The surface we are looking at is a mostly helical patch of adenylate kinase from Bacillaceae, where aromatic and aliphatic side chains lie among lysines and arginines. A 68-residue, three-helix minibinder covers it.

Here is the target: MKRIMVLGVSAGVGKSTFARKMGEALQLNVYHLDALYWKPGWVEASLEEFKDAQREIVKKENWIIEGNYSKTFDIRSKRADTIIYLELPRYICLYRAVKRWLMNIGKTRSDMGAECKEKLDWEFLKYIYTTYKSRKRNMKERLHTLQIYDHINEIIYLRSKYEIKSYLDSLQREKDRSFIIHS

And here is the starting binder: MIDFADLTPEQRAFLSAMLELFRRLAEGDDDDDKEDLERFIAALERAARSGSPEDLQALYDLLERLDQ

The two are predicted to dock like this:
Amino acid sequence: MKRIMVLGVSAGVGKSTFARKMGEALQLNVYHLDALYWKPGWVEASLEEFKDAQREIVKKENWIIEGNYSKTFDIRSKRADTIIYLELPRYICLYRAVKRWLMNIGKTRSDMGAECKEKLDWEFLKYIYTTYKSRKRNMKERLHTLQIYDHINEIIYLRSKYEIKSYLDSLQREKDRSFIIHS
Amino acid sequence: MIDFADLTPEQRAFLSAMLELFRRLAEGDDDDDKEDLERFIAALERAARSGSPEDLQALYDLLERLDQ
Repeated sequence: MKRIMVLGVSAGVGKSTFARKMGEALQLNVYHLDALYWKPGWVEASLEEFKDAQREIVKKENWIIEGNYSKTFDIRSKRADTIIYLELPRYICLYRAVKRWLMNIGKTRSDMGAECKEKLDWEFLKYIYTTYKSRKRNMKERLHTLQIYDHINEIIYLRSKYEIKSYLDSLQREKDRSFIIHS
Repeated sequence: MIDFADLTPEQRAFLSAMLELFRRLAEGDDDDDKEDLERFIAALERAARSGSPEDLQALYDLLERLDQ
């Protein structure tokens, strides 16, 4: 697998962490769509800037791109050879949103949010709660449709913390074996 | 460790709204681990009521355990 989309059912499923660990195990560059979409100071990129940034990335032979952003999905899916879908229960996604809010209001060292805040507000929590079921359904339908296309070799569904952890562990074991053999 | 301050009135109101949302989730027909959800709701209620750094830390520590 060389061109990988990492998708999730909701915010709080852990797409960014998964993509980063996968990139380390596979030695692939990882691109986070949020980093392309949000400019410093919470300024949104224009749709064309966002699309153009993705078009430049997907030209490469190797990449991991994490994020859903349905309006630009086709740019990535036309070149992807693998799709990974992360699904956790709604209450887990909500727990992680609350935890992130606590970290933001706490007086910890925050290197990742000086200009871009991860502050959860009430509207964001309501958004997760109210849209989870429809987003889950829509993604299942989209992935089912994509299964019949020739260029996608594999769609991997990871639907629990155990499945996610086991999959990442298996990638790391393969890397360790390959490193020993080929170093 | 997180260094929490006392919650502002606005932050307390936000926790109270969260508490109501999670109570509705617990009443749903979802096949969730209700025991963990009830523990979380109790910790959230204490933090919303007190606004204290100690209760905020306890809530965070519980979320760390539930995430692992």

Every structure and every change in binding comes from a computational model, not from measurement. We compare each mutant with the parent, the best design so far. Mutations are always in the binder, and residues numbered above 68 are always the target's.

## Mutant 1

We begin in helix 1 with Q11W+F22Y+R24F. Q11 rests on the target's W101, F22 sits against L94, Y95 and V98, and R24 grazes Y129.

This mutant ranks far lower, so we keep the starting design. The model cannot place it reliably. A hydroxyl may be unwelcome in the greasy site around F22, but any of the three mutations could be responsible.

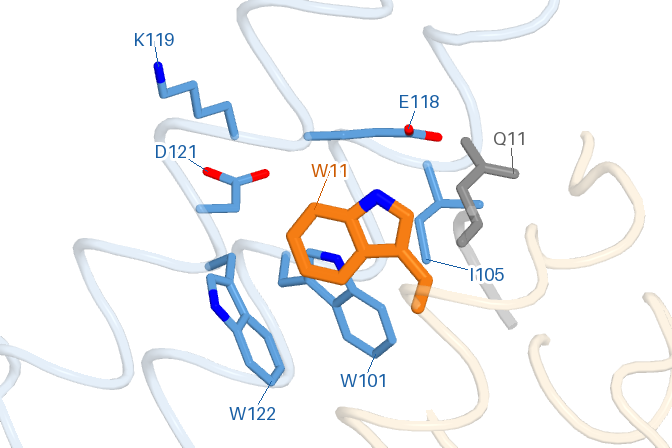
Q11W near W101 and E118, with the old side chain gray, the new one orange and target residues blue. Throughout, dashed lines are the polar contacts of just the one model drawn; the discussion ignores those that don't recur across predictions.

## Mutant 2

Next is E10A+F14I+Y60L. In helix 1, E10 has no lasting target contact, while F14 meets W101, D121 and W122. Y60, in helix 3, covers K99, L102 and M103.

The combination is predicted to be advantageous and becomes the parent. I14 keeps both tryptophans without touching D121, L60 only skims its partners, and A10 stays clear. Perhaps isoleucine fits the tryptophans more comfortably, though we cannot assign the credit.

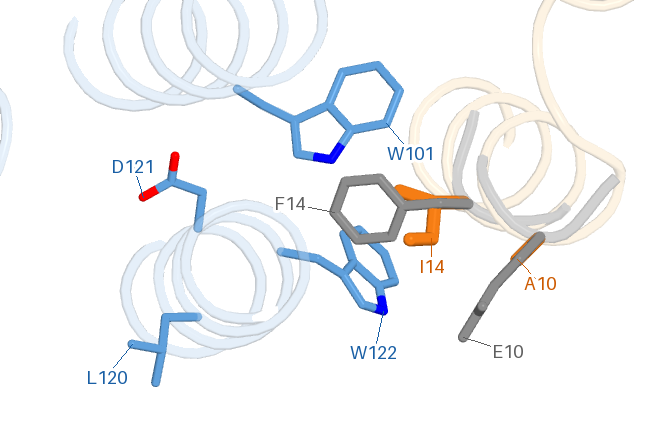
F14I and E10A, with the target's W101, D121 and W122.

## Mutant 3

Now take F40I, in helix 2, where the phenylalanine leans on the target's Y95 and V98.

It ranks higher, and we carry it forward. I40 lies against Y91 and Y95. Elsewhere, L25 reaches L94, D32 hydrogen-bonds to the backbone of R90, and D3 forms a salt bridge with R109, while L37 leaves Y95. The smaller side chain probably lets the binder settle differently against this helix.

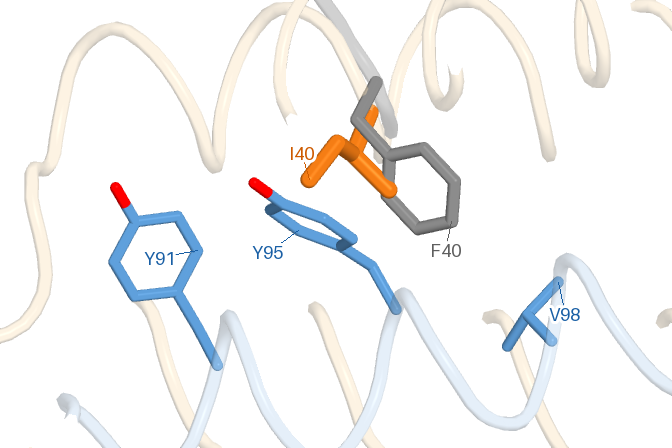
F40I beside the target's Y91, Y95 and V98.

## Mutant 4

L15A+L37Q+E64Q changes each helix. L37 rests on the target's Y91, while L15 and E64 just brush W101 and K99, respectively.

The prediction is severely damaging, and the parent stays. No dependable binding arrangement emerges. Losing two leucines may weaken the binder's own core as well as its hydrophobic contact with Y91.

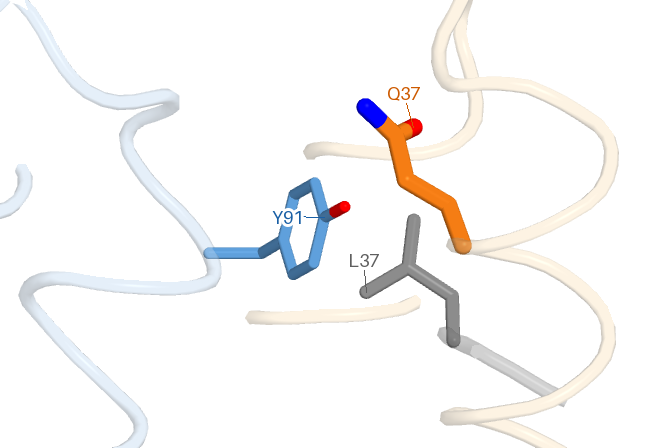
L37Q next to the target's Y91.

## Mutant 5

Consider A17S+L21Y+L60A+L63V. In helix 1, A17 touches W122, and L21 spans W122, L125 and Y129. In helix 3, L60 meets K99 and L102, and L63 meets Y95, V98 and K99.

This one ranks far below the parent. S17 hardly reaches W122, Y21 trades L125 and Y129 for K126, A60 disengages, and V63 keeps only Y95. Shortening the helix 3 leucines likely leaves gaps, and the tyrosine may displace helix 1.

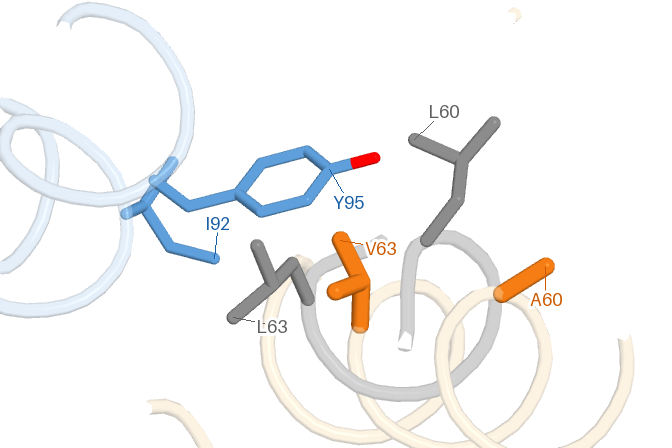
L63V and L60A with the target's I92 and Y95, the parent laid onto the mutant's pose.

## Mutant 6

In L21I+K34P+D36A, we revisit the leucine on W122, L125 and Y129. Over in helix 2, K34 has no regular partner, and D36 hydrogen-bonds to the target's Y91.

The set is predicted to be tolerated, ranking about level, so it is not adopted. I21 holds both aromatic partners. The hydrogen bonds from D36 and D32 disappear, which suggests they are dispensable here or their loss is offset.

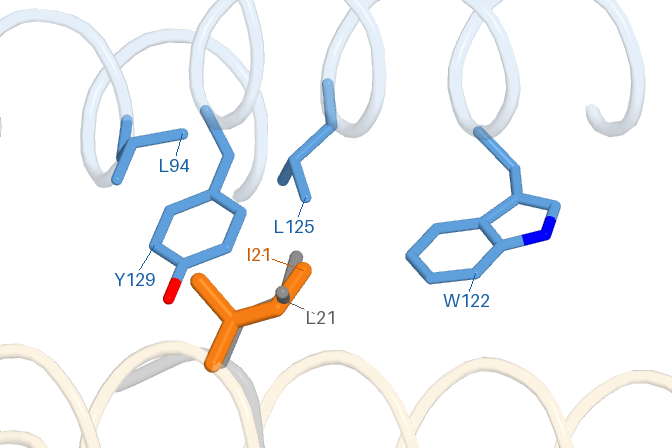
L21I among the target's L94, W122, L125 and Y129.

## Mutant 7

We turn to Q11M+F22L+L37R+L56N. In this parent, Q11 lies on W101 and hydrogen-bonds to E118. F22 covers L94, Y95 and V98, L37 touches Y91, and L56 grazes L102.

The mutant ranks much lower and is dropped. Its placement is too uncertain to read contacts from, but methionine cannot replace the glutamine's hydrogen bond, and arginine and asparagine may disrupt hydrophobic packing.

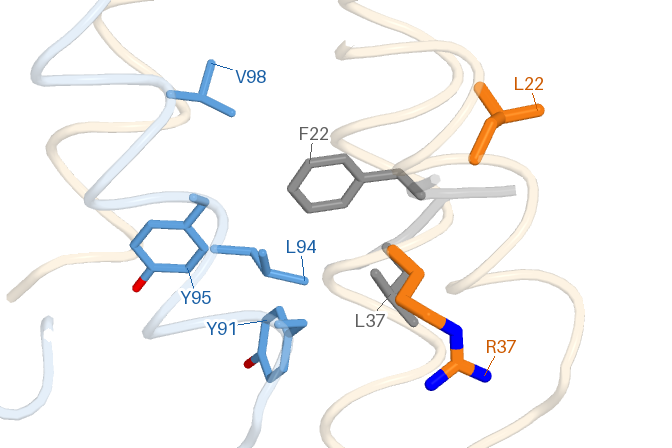
F22L and L37R laid onto the parent's pose, near the target's Y91, L94, Y95 and V98.

## Mutant 8

Here we have D3N+L7M+A17G+L21I. In the opening loop, D3 pairs with the target's R109 and L7 brushes I105. A17 and L21 share W122, with L21 also on L125 and Y129.

Together they are predicted to be advantageous, giving us a new parent. N3 makes a backbone-to-backbone hydrogen bond with G106, which I2 now touches too. M7 skims W101, G17 skims W122, and I21 keeps W122 and Y129. A better-seated loop is a plausible reason, though no mutation is tested alone.

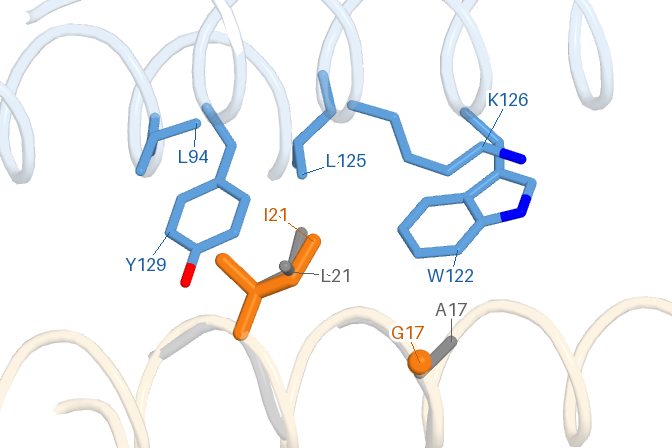
L21I and A17G near the target's W122, L125 and Y129.

## Mutant 9

M1E alters the very tip of the binder, where methionine lightly touches the target's G106, K107 and T108.

The ranking is essentially unchanged, and we keep M1. Glutamate still grazes G106 and K107 but forms no salt bridge, probably because the chain end is too loosely held.

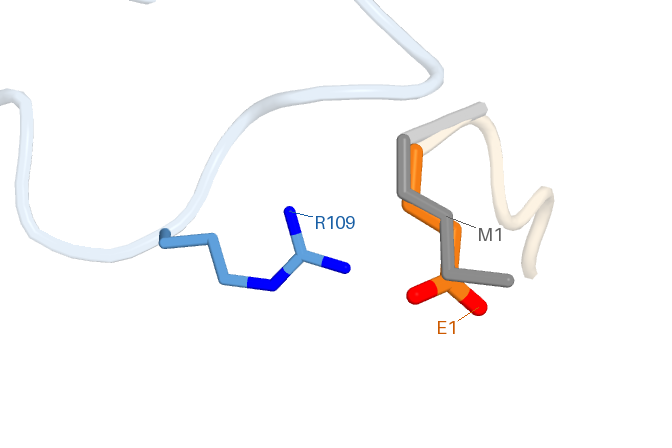
M1E with the target's R109.

## Mutant 10

Now look at I14V+F22V+L25N+L59I. I14 touches W101 and W122, and F22 covers L94, Y95 and V98. L25, also in helix 1, sits among R90, Y91, L94 and Y129, while L59 meets L102.

These mutations are predicted to be highly damaging. V14 retains only W101, V22 only L94, and N25 only Y129. I59 stays on L102, but the opening loop releases G106. Smaller or more polar side chains apparently leave the hydrophobic face of helix 1 underfilled.

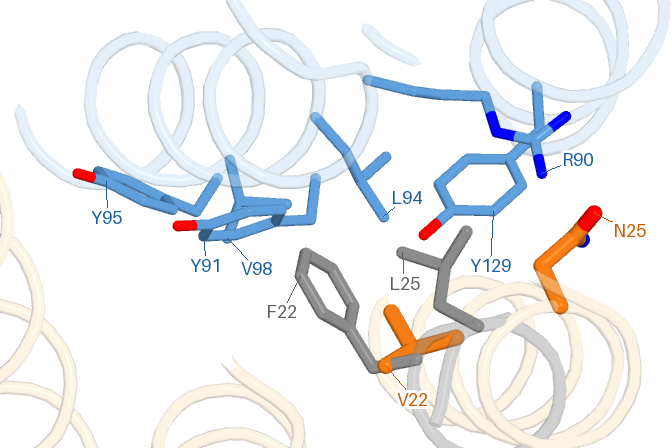
L25N and F22V facing the target's Y91, L94, Y95 and Y129.

## Mutant 11

What about I2P+A26L+L60Y? I2 rests on the target's M103 and G106, A26 is off the interface, and L60 touches K99 and L102.

The model predicts that this is tolerated, with no clear gain, so the parent stands. P2 keeps the same partners, the restored Y60 adds M103, and E64 forms a salt bridge with K99. The contacts do not explain why these additions bring no benefit.

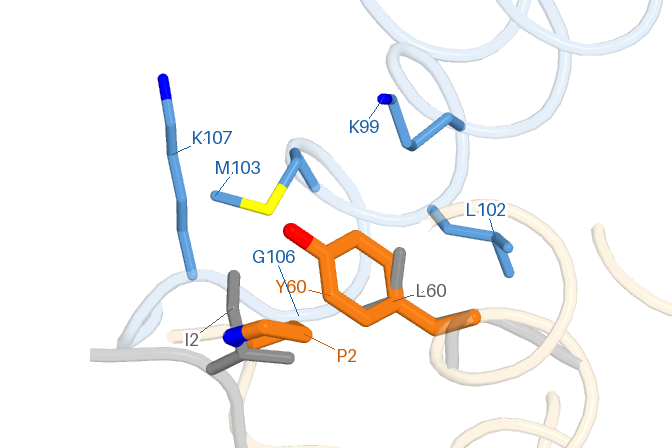
L60Y and I2P by the target's K99, L102, M103 and G106.

## Mutant 12

F4L+E64W+L66F involves both ends of the binder. F4 lies across L102, I105 and G106. In helix 3, E64 brushes K99, and L66 leans on Y95 while its backbone hydrogen-bonds to Y95 and K161.

It ranks lower than the parent. F66 preserves those contacts and W64 settles on K99 and M103, but L4 holds only I105, and the bond from N3 to G106 is gone. The ring at position 4 may be what seats the loop.

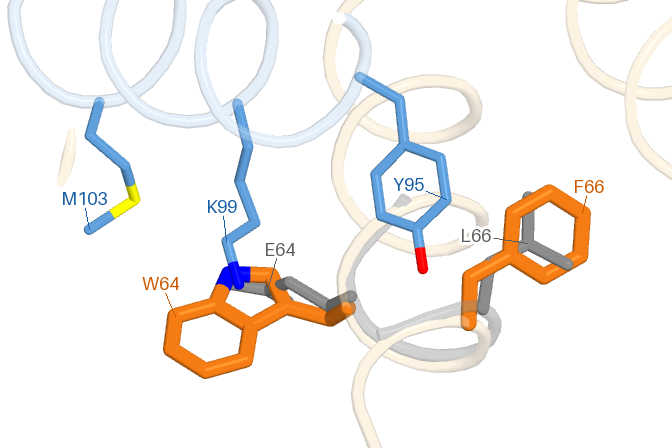
L66F and E64W with the target's Y95, K99 and M103.

## Mutant 13

Next comes D29G+L63M+Q68L. D29, in a loop, has no consistent target partner. L63 contacts Y95, V98 and K99, and the terminal Q68 just reaches K161.

The trio is predicted to be damaging. M63 keeps the leucine's partners and L68 gains Y91, I92 and Y95. However, D31 loses its salt bridge to K136, and D32 its hydrogen bonds to the target backbone. Glycine may loosen this acidic loop, although mutant 6 lost the D32 bonds without a net penalty.

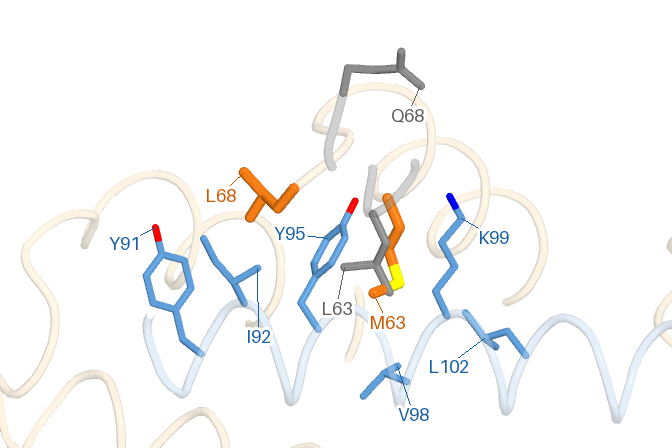
L63M and Q68L along the target's Y91, I92, Y95, V98 and K99.

## Mutant 14

With F4L+F22N+D32E+L60W, we return to F4 on L102, I105 and G106, and to F22 on L94, Y95 and V98. D32 bonds to the backbone of R90 and Y91, and L60 meets K99 and L102.

The result ranks far lower. N22 loses its hold on the target, L4 scarcely reaches I105, and E32 lies against P89 and Y91 without the hydrogen bonds. W60 adds M103, which seems too little to offset the hydrophobic packing lost with the phenylalanines.

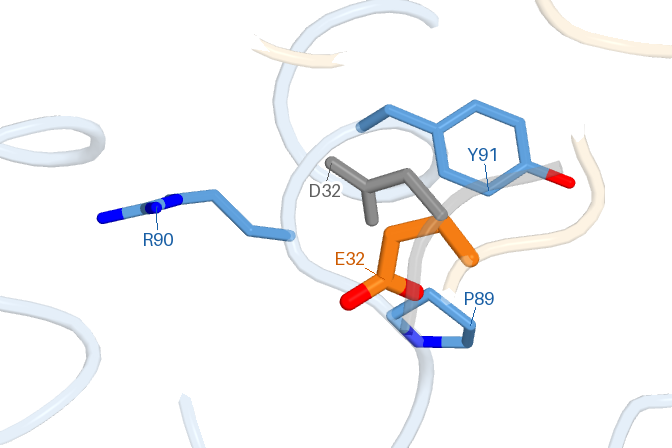
D32E beside the target's P89, R90 and Y91.

## Mutant 15

Take Q11L+L59Y+L66E. Q11 touches W101 and I105 and hydrogen-bonds to E118. L59 rests on L102, and L66 on Y95, with backbone bonds to Y95 and K161.

This is predicted to be very damaging, and the model finds no convincing way to seat the binder. Leucine cannot supply the bond to E118, tyrosine may crowd L102, and glutamate would put a charge against Y95. Any of these could contribute.

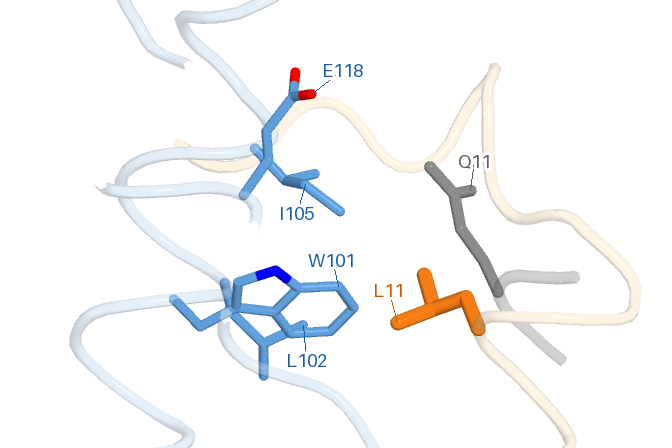
Q11L amid the target's W101, L102, I105 and E118.

## What this target wants

The best design is mutant 8, which ranks far higher than the start and carries D3N+L7M+E10A+F14I+A17G+L21I+F40I+Y60L.

Its sequence is: MINFADMTPAQRAILSGMLEIFRRLAEGDDDDDKEDLERIIAALERAARSGSPEDLQALLDLLERLDQ

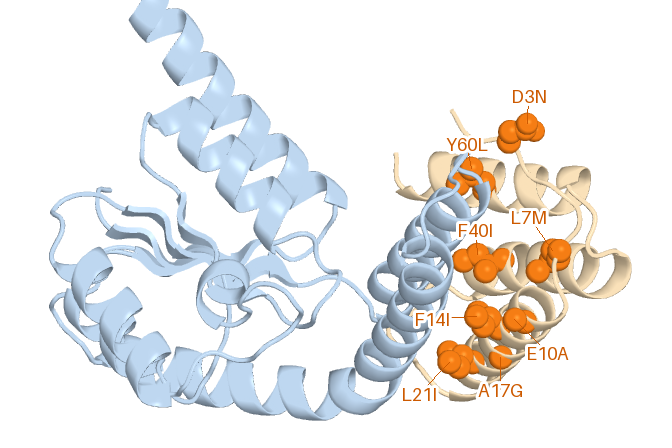
The final complex, with the target pale blue, the binder pale orange and mutated side chains as orange spheres.

The predictions favor a continuous hydrophobic face on helix 1. I14, M18 and I21 cover the target's W101, W122 and Y129, while F22 and L25 reach Y91, L94, Y95 and V98. Medium-sized aliphatic side chains suit binder positions 37, 40, 59 and 63, and isoleucine over phenylalanine at 40 is the one gain traced to a single mutation. Position 60 appears to accept leucine or tyrosine.

Around the rim, the model favors F4 against L102 and I105, the backbone of N3 on G106, and Q11 bonded to E118. The acidic D31 and D67 pair with target lysines and an arginine.

The predictions argue against shortening the central hydrophobic side chains or making them polar. Every mutant that replaces Q11, F22 or L37 ranks far lower, though always with other mutations present. Extra contacts at the edge do not appear to make up for losing established ones.